# Mutating a minibinder against a Pseudomonas HEAT repeat protein

The target was a HEAT repeat domain-containing protein from Pseudomonas.

Target sequence: MNHEQQDLIIDLVSKKTSKERLVEIFFGGEIPDGYLRRELEVALEIKDSDNVECLLIFGSVFGIAQDCADILCRLLIQDWHTSHENIARELKVFKYPGAVDYLFKAALIHHQYIASDYALGVKCIYALYEIGTDDAREKLQLLMEVDVPEMSELAVRLLNSMKK

Starting minibinder: MSLFDRLKEEHLEEILEAARRLRRQGYDDKKFMIKLYNAVANILDDNGVKASYDDIMDIARKVKDIVDKEEEENQ

Computed backbone of the complex, before any changes:
């Protein structure tokens, strides 16, 4: 997504344009198959934080296809952007088993731009719970041990709800 | 009645505080709006509030107006 396209995303958020007008200007018709995945992959490759932000807004408006799940996992553990909580939320929606190791790593990372020590961790814990595989449960058991009550207490509560 | 009008006071205050933090970081208006949209989406999700992209845009716009009026009154 180039700078002119990013400006149009900003216009959309500001209600200065419509999603139909945006699609016409971007593509002259319809959204190409795989557009969002390809653009997220480029943004990861060149470490473009602003483009990740705009692409996630694009996805919230037009839908994020499940083929983006692997790229979102790779973005989740990067240190150069400010979209970690939004990505964790999307991975929770996908319930993508491939995200388990990435969500666990991300839960243990603090980013200075996130005001709380636990906001990302809590989102990752909810995502692990929604995935619900044996591997996800194993990671939740480890997260019971963290020295952040908002995370450890949540992991305990969610694991208890999983017991027969 | 809009989702903004139905927000619990505690959720609206959390969003306002996020917007004030973003303004203190010195982003221009374009970057501020992108970051505010994403902050609103995250705060609503944290609190179990379902929202469409239109709801998020409406909240972000109204919150920007509130924060900008606060800055005018402080100058």
């Amino acid at each position: 997504m180039n700078h002119e396209q990013q400006d149009l995303i900003i216009d959309l958020v500001s209600k200065k344009t419509s999603k139909e007008r945006l699609v016409e200007i971007f593509f002259g018709g319809e959204i190409p198959d795989g557009y969002l995945r390809r653009e997220l992959e480029v943004a990861l490759e060149i470490k473009d934080s602003d483009n990740v932000e705009c692409l996630l807004i694009f996805g919230s408006v037009f839908g994020i296809a499940q083929d983006c799940a692997d790229i979102l996992c790779r973005l989740l553990i990067q240190d150069w952007h400010t979209s970690h909580e939004n990505i964790a939320r999307e991975l929770k929606v996908f319930k993508y088993p491939g995200a388990v190791d990435y969500l666990f790593k991300a839960a243990l990372i603090h980013h200075q731009y996130i005001a709380s020590d636990y906001a990302l961790g809590v989102k990752c814990i909810y995502a692990l719970y929604e995935i619900g595989t044996d591997d996800a449960r194993e990671k939740l058991q480890l997260l019971m041990e963290v020295d952040v009550p908002e995370m450890s207490e949540l992991a305990v509560r969610l694991l208890n709800s999983m017991k027969k | 009645m809009s989702l903004f009008d139905r927000l619990k006071e505690e959720h609206l205050e959390e969003i306002l505080e996020a917007a004030r933090r973003l303004r203190r970081q010195g982003y221009d208006d374009k970057k501020f709006m992108i970051k505010l949209y994403n902050a609103v989406a995250n705060i609503l999700d944290d609190n179990g509030v379902k929202a469409s992209y239109d709801d998020i845009m409406d909240i972000a716009r109204k919150v920007k107006d509130i924060v900008d009026k606060e800055e005018e009154e402080n100058q």

Every structure here, and every gain, loss or tie in binding, was computed rather than measured.

## 1. M33F+N42F

M33F+N42F was flagged for a large drop in predicted affinity. In binder helix 2, Met33 had rested on target Val13, while Asn42 had lain against target Glu85 and hydrogen-bonded to Asn86 and Lys123. The mutant could not be placed reliably on the target. Rigid rings may have crowded either site, and phenylalanine lacks asparagine's hydrogen-bonding amide. The starting sequence remained the working design.

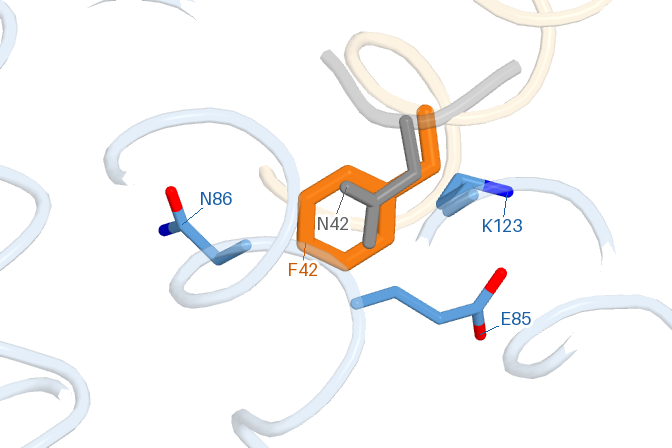
N42F beside target Glu85, Asn86 and Lys123, with the old side chain gray, the new one orange and target residues blue. Here and below, any dashes link polar atoms that lie close in one sampled model; the text goes by what most predictions agree on, which may be fewer bonds.

## 2. R24A

The R24A mutant was expected to bind about as tightly as the working design. Neither side chain at this helix 1 position kept a lasting contact. Some contacts from binder Asn38 and Asn42 to target Asn86 disappeared, without evident cost. The mutation was not kept.

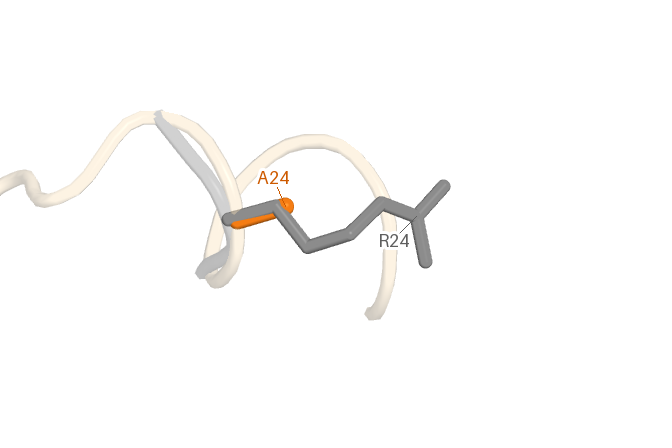
R24A, with no target residue near enough to draw.

## 3. K30M+Y53R

The K30M+Y53R mutant probably bound much less strongly, going by the prediction, and was discarded. In helix 2, Met30 preserved Lys30's packing on target Ile10 but not its salt bridge to Asp7. In helix 3, Arg53 still met target Val61 but lost Tyr53's contact with Lys19, perhaps through repulsion between positive charges. Either mutation could have been responsible.

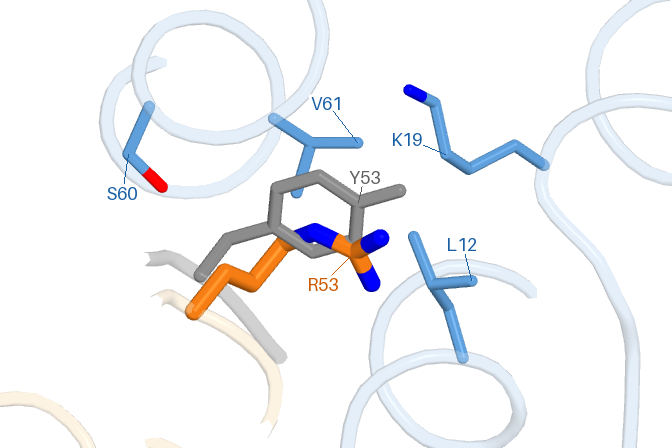
Y53R with target Leu12, Lys19, Ser60 and Val61.

## 4. D46N

With D46N, predicted affinity was neither gained nor lost. In helix 2, Asp46 had formed a salt bridge with target Lys123 while sitting near the like-charged Glu85. Neutral asparagine hydrogen-bonded to Lys123 instead, so the weaker attraction and the relief from repulsion may have cancelled. Asp46 stayed.

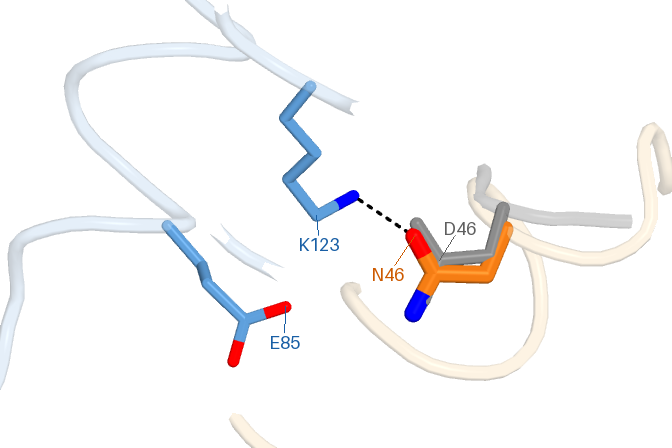
D46N with target Glu85 and Lys123.

## 5. N38S+Y53W

Introducing N38S+Y53W raised predicted binding. In helix 2, Asn38 had packed against target Ile57 and Asn86, with a backbone hydrogen bond to the latter; the smaller Ser38 made just a hydrogen bond to Asn86. Trp53 retained tyrosine's contacts with target Lys19 and Val61, and its broader ring also reached Leu12. A better fit at either site could explain the gain. This mutant became the working design.

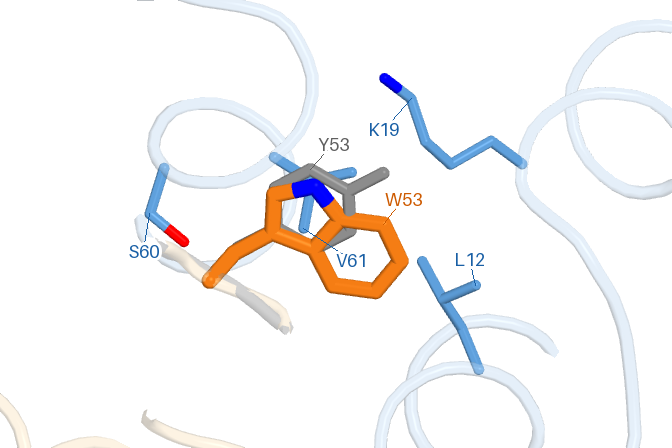
Y53W with target Leu12, Lys19, Ser60 and Val61.

## 6. R21F+D45E

R21F+D45E registered a steep fall in predicted affinity and was dropped. In helix 1, Arg21 had leaned on Ala115 in a target loop, whereas Phe21 only grazed Tyr113. In helix 2, Glu45 reproduced Asp45's packing on target Arg89 and salt bridge to Lys92. That made position 21 the likelier cause, though it was not tested alone.

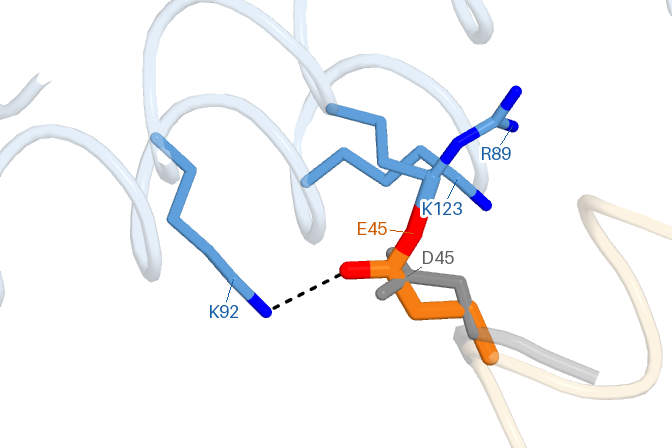
D45E with target Arg89, Lys92 and Lys123.

## 7. I34H+R61Q

The I34H+R61Q mutant was expected to bind far more weakly than the working design and was set aside. Ile34, in helix 2, had nestled against target Ile10, Glu53 and Ile57. Histidine retained these neighbors, reached Cys54 and hydrogen-bonded to Glu53, but a polar ring may have suited this largely hydrophobic patch poorly. In helix 3, Arg61's contact with target Lys15 gave way to Gln61 brushing Ser14.

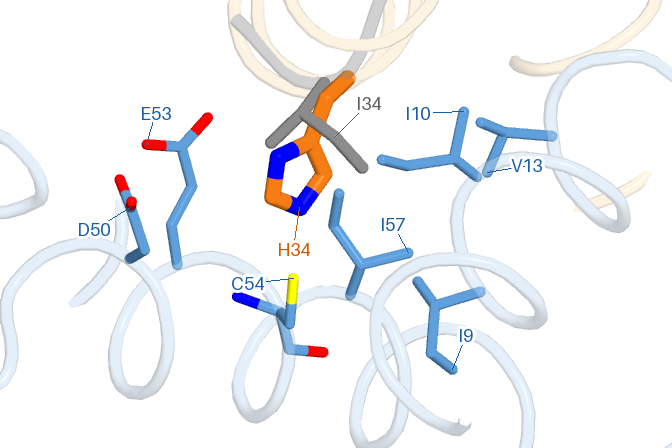
I34H among target Ile9, Ile10, Val13, Asp50, Glu53, Cys54 and Ile57.

## 8. N42A+R61Y

The N42A+R61Y mutant was predicted to bind much less strongly and was not kept. Asn42 had been hydrogen-bonding to target Asn86 and Arg89 and packing against Glu85 and Lys123. Alanine hardly reached Arg89, and binder Ser38 also lost its bond to target Asn86. Tyr61 lay on target Lys15 as arginine had, so suspicion fell on the broken polar network.

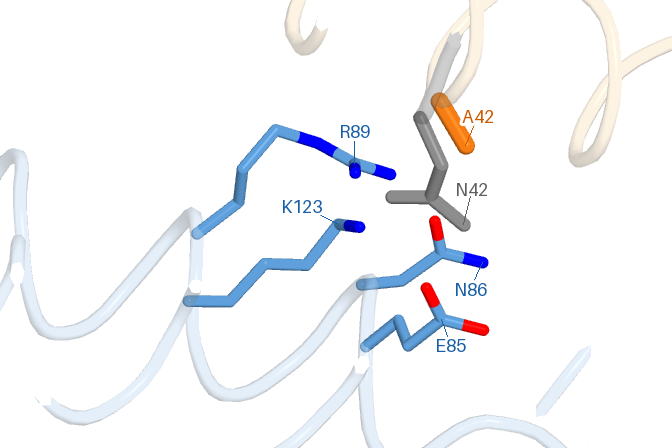
N42A with target Glu85, Asn86, Arg89 and Lys123.

## 9. Q25A+I56V

As a result of Q25A+I56V, computed affinity hardly moved. Position 25 in helix 1 and position 56 in helix 3 had no persistent target contact before or after shortening. Neither mutation was carried forward.

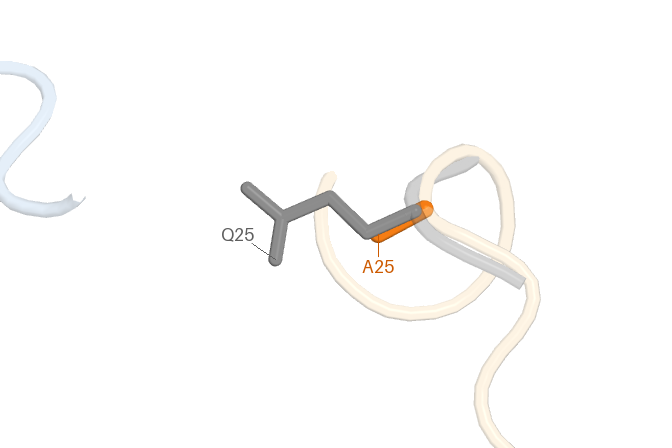
Q25A, with no target residue close enough to show.

## 10. Q25K

Introducing Q25K left predicted binding intact. Unlike glutamine, the longer lysine just reached target Tyr113, but so glancing a contact apparently added little. Gln25 stayed.

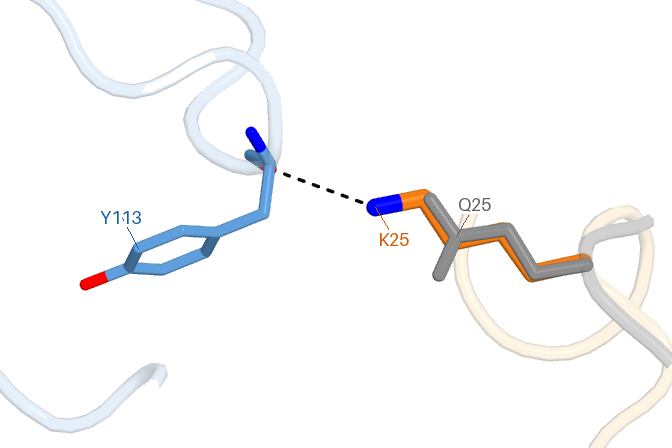
Q25K with target Tyr113.

## 11. W53I

W53I came out level in predicted affinity. Isoleucine held on to target Val61 but lost tryptophan's contacts with Leu12 and Lys19, and binder Tyr37 lost its hydrogen bond to target Ser60. A large ring was therefore dispensable, which cautioned against crediting mutant 5 to tryptophan's reach alone. Trp53 was retained.

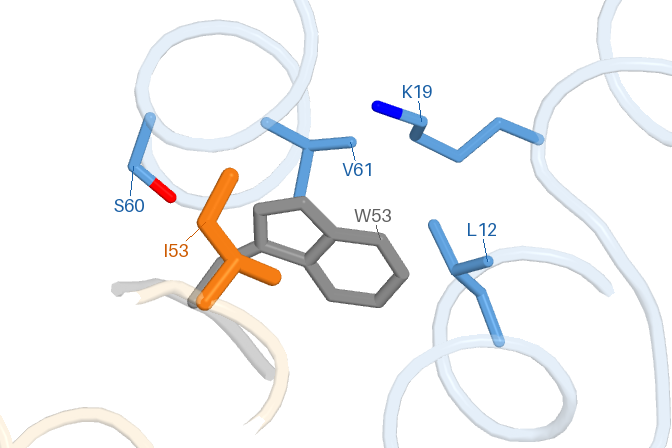
W53I with target Leu12, Lys19, Ser60 and Val61.

## 12. S52T

The S52T mutant was expected to bind just as tightly as the working design. This residue, in the loop before binder helix 3, made no lasting target contact with or without the extra methyl group. Ser52 stayed.

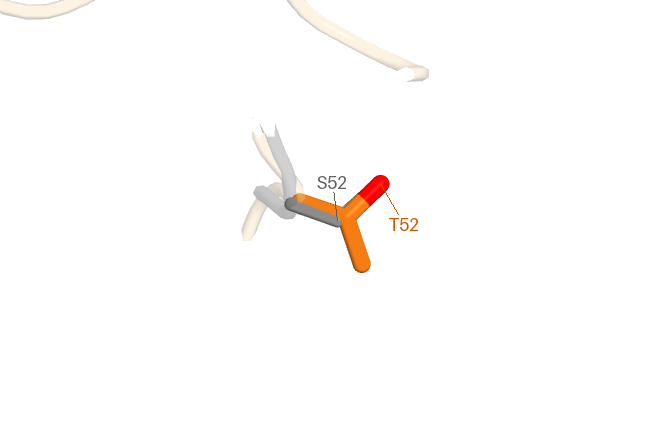
S52T, with no target residue within drawing range.

## 13. M57A

The M57A mutant probably bound more strongly, according to the model. In helix 3, Met57 had touched target Leu12, Val13 and Lys15; alanine gave up Leu12 but kept the others. The contacts alone did not explain the gain, although a short side chain may have let the helix settle closer. This mutant became the working design.

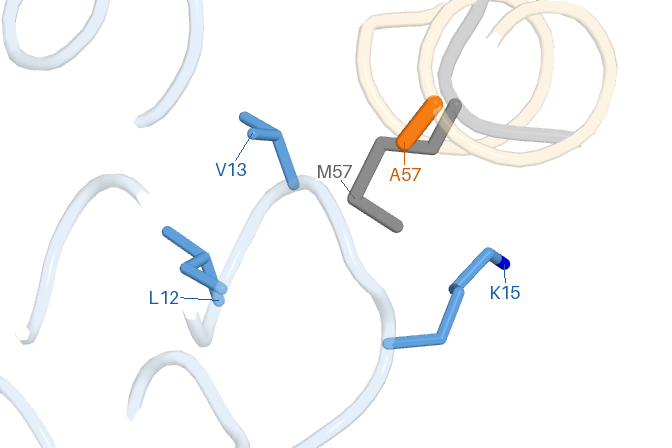
M57A with target Leu12, Val13 and Lys15.

## 14. R61Y

With R61Y alone, predicted affinity was essentially unchanged, although Arg61's packing on target Lys15 was replaced by a faint contact with Ser14. This pointed to N42A as the main problem in mutant 8 and, less directly, to I34H in mutant 7, with the caveat that both predated M57A. Arg61 stayed.

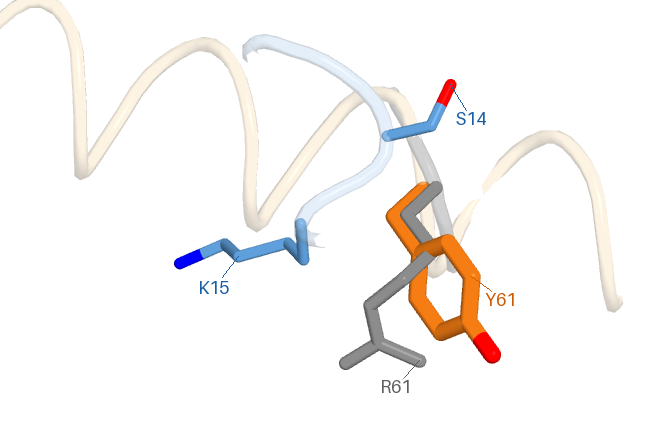
R61Y with target Ser14 and Lys15.

## 15. A57T

Introducing A57T preserved predicted binding. Threonine sat against target Val13 and Lys15 just as alanine had, suggesting room for a small branched side chain. Ala57 was retained.

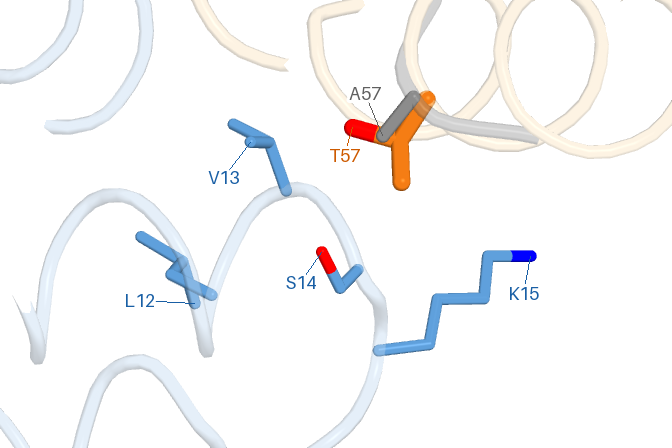
A57T with target Leu12, Val13, Ser14 and Lys15.

## 16. K8S+E17A

K8S+E17A showed no clear shift in predicted affinity. Lys8, in a binder loop, and Glu17, in helix 1, had no steady partners on the target, and neither did their uncharged replacements. The pair was not adopted.

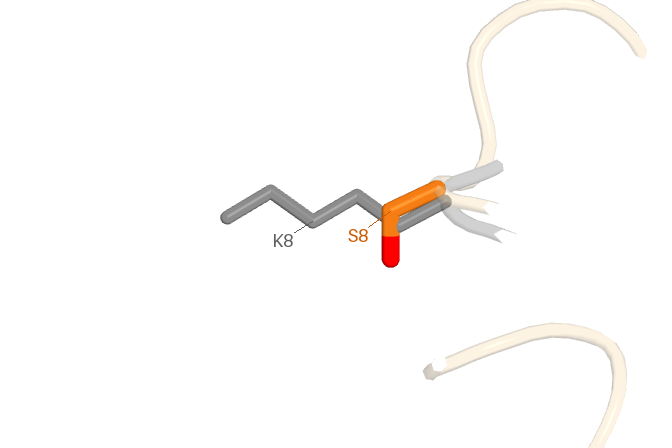
K8S, with no target residue near enough to appear.

## 17. K64A+E72A

The K64A+E72A mutant was expected to match the working design in binding. Neither helix 3 position engaged the target consistently before or after, so these charges seemed unimportant to the interface. Both original residues stayed.

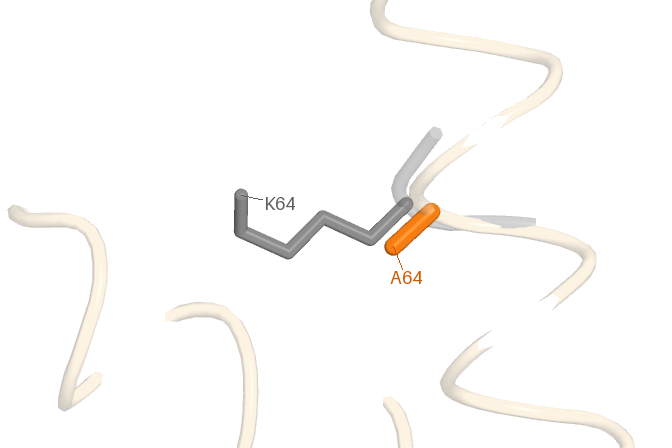
K64A, with no target residue close enough to draw.

## 18. D45G

The D45G mutant was predicted to bind about as strongly as the working design. Glycine lost Asp45's salt bridge to target Lys92 and only skimmed Arg89. Binder Asn42 and Arg61 also stopped packing on target Lys123 and Lys15, respectively. The contacts did not explain this tolerance, though salt bridges exposed to water often contribute little. Asp45 stayed.

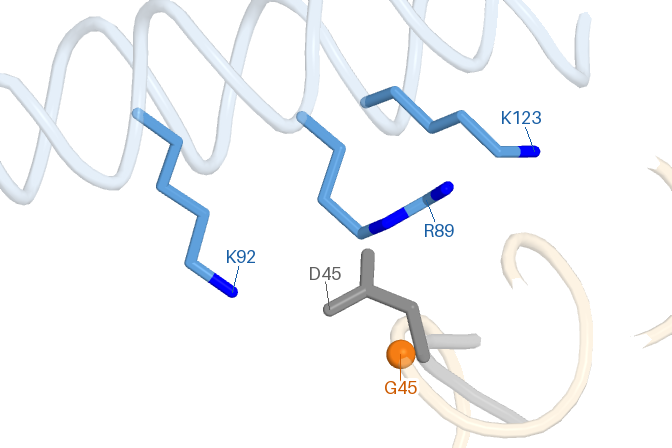
D45G with target Arg89, Lys92 and Lys123.

## The final design and what the target favored

The best design carried N38S+Y53W+M57A. It had a confidently modelled interface and was predicted to bind far better than the starting minibinder.

Final sequence: MSLFDRLKEEHLEEILEAARRLRRQGYDDKKFMIKLYSAVANILDDNGVKASWDDIADIARKVKDIVDKEEEENQ

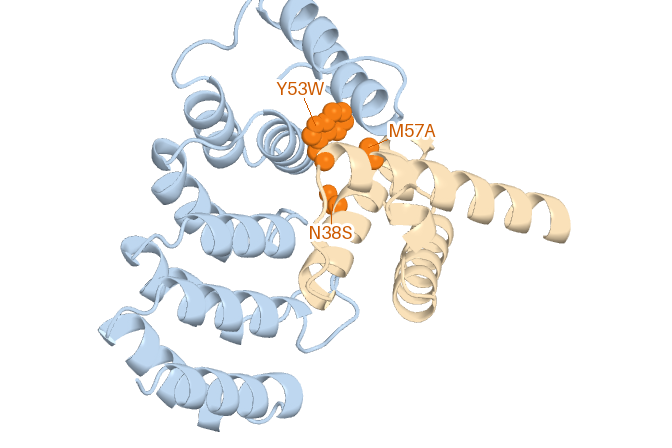
The final complex, with the target pale blue, the binder pale orange and the side chains that differ from the start as orange spheres.

The predictions favored hydrophobic packing flanked by polar contacts, carried mostly by binder helix 2. Ile34 and Tyr37 covered target Ile10, Val13 and Ile57, and Tyr37 hydrogen-bonded to Ser60. Further along, small polar Ser38 and the amide of Asn42 bonded to target Asn86, with Asn42 also engaging Arg89 and Lys123.

Binder Lys30, Lys31 and Lys35 paired with target Asp7, Asp50 and Glu53, respectively, although none was tested alone. The binder's acidic residues were more negotiable: position 45 tolerated glycine and position 46 asparagine.

In helix 3, the predictions favored a small residue, alanine or threonine, at position 57 against target Val13 and Lys15, with neighboring binder Asp54 forming a salt bridge to Lys15. Position 53, over target Val61, accepted tryptophan or isoleucine. Mutations away from the interface brought no predicted benefit.

The best-supported things to avoid were a long methionine at binder position 57 and the loss of Asn42's amide. Phenylalanine at 21 or 33, methionine at 30, histidine at 34, arginine at 53 and glutamine at 61 also appeared in mutants with much weaker predicted binding, but only alongside another mutation, so their individual effects remained uncertain.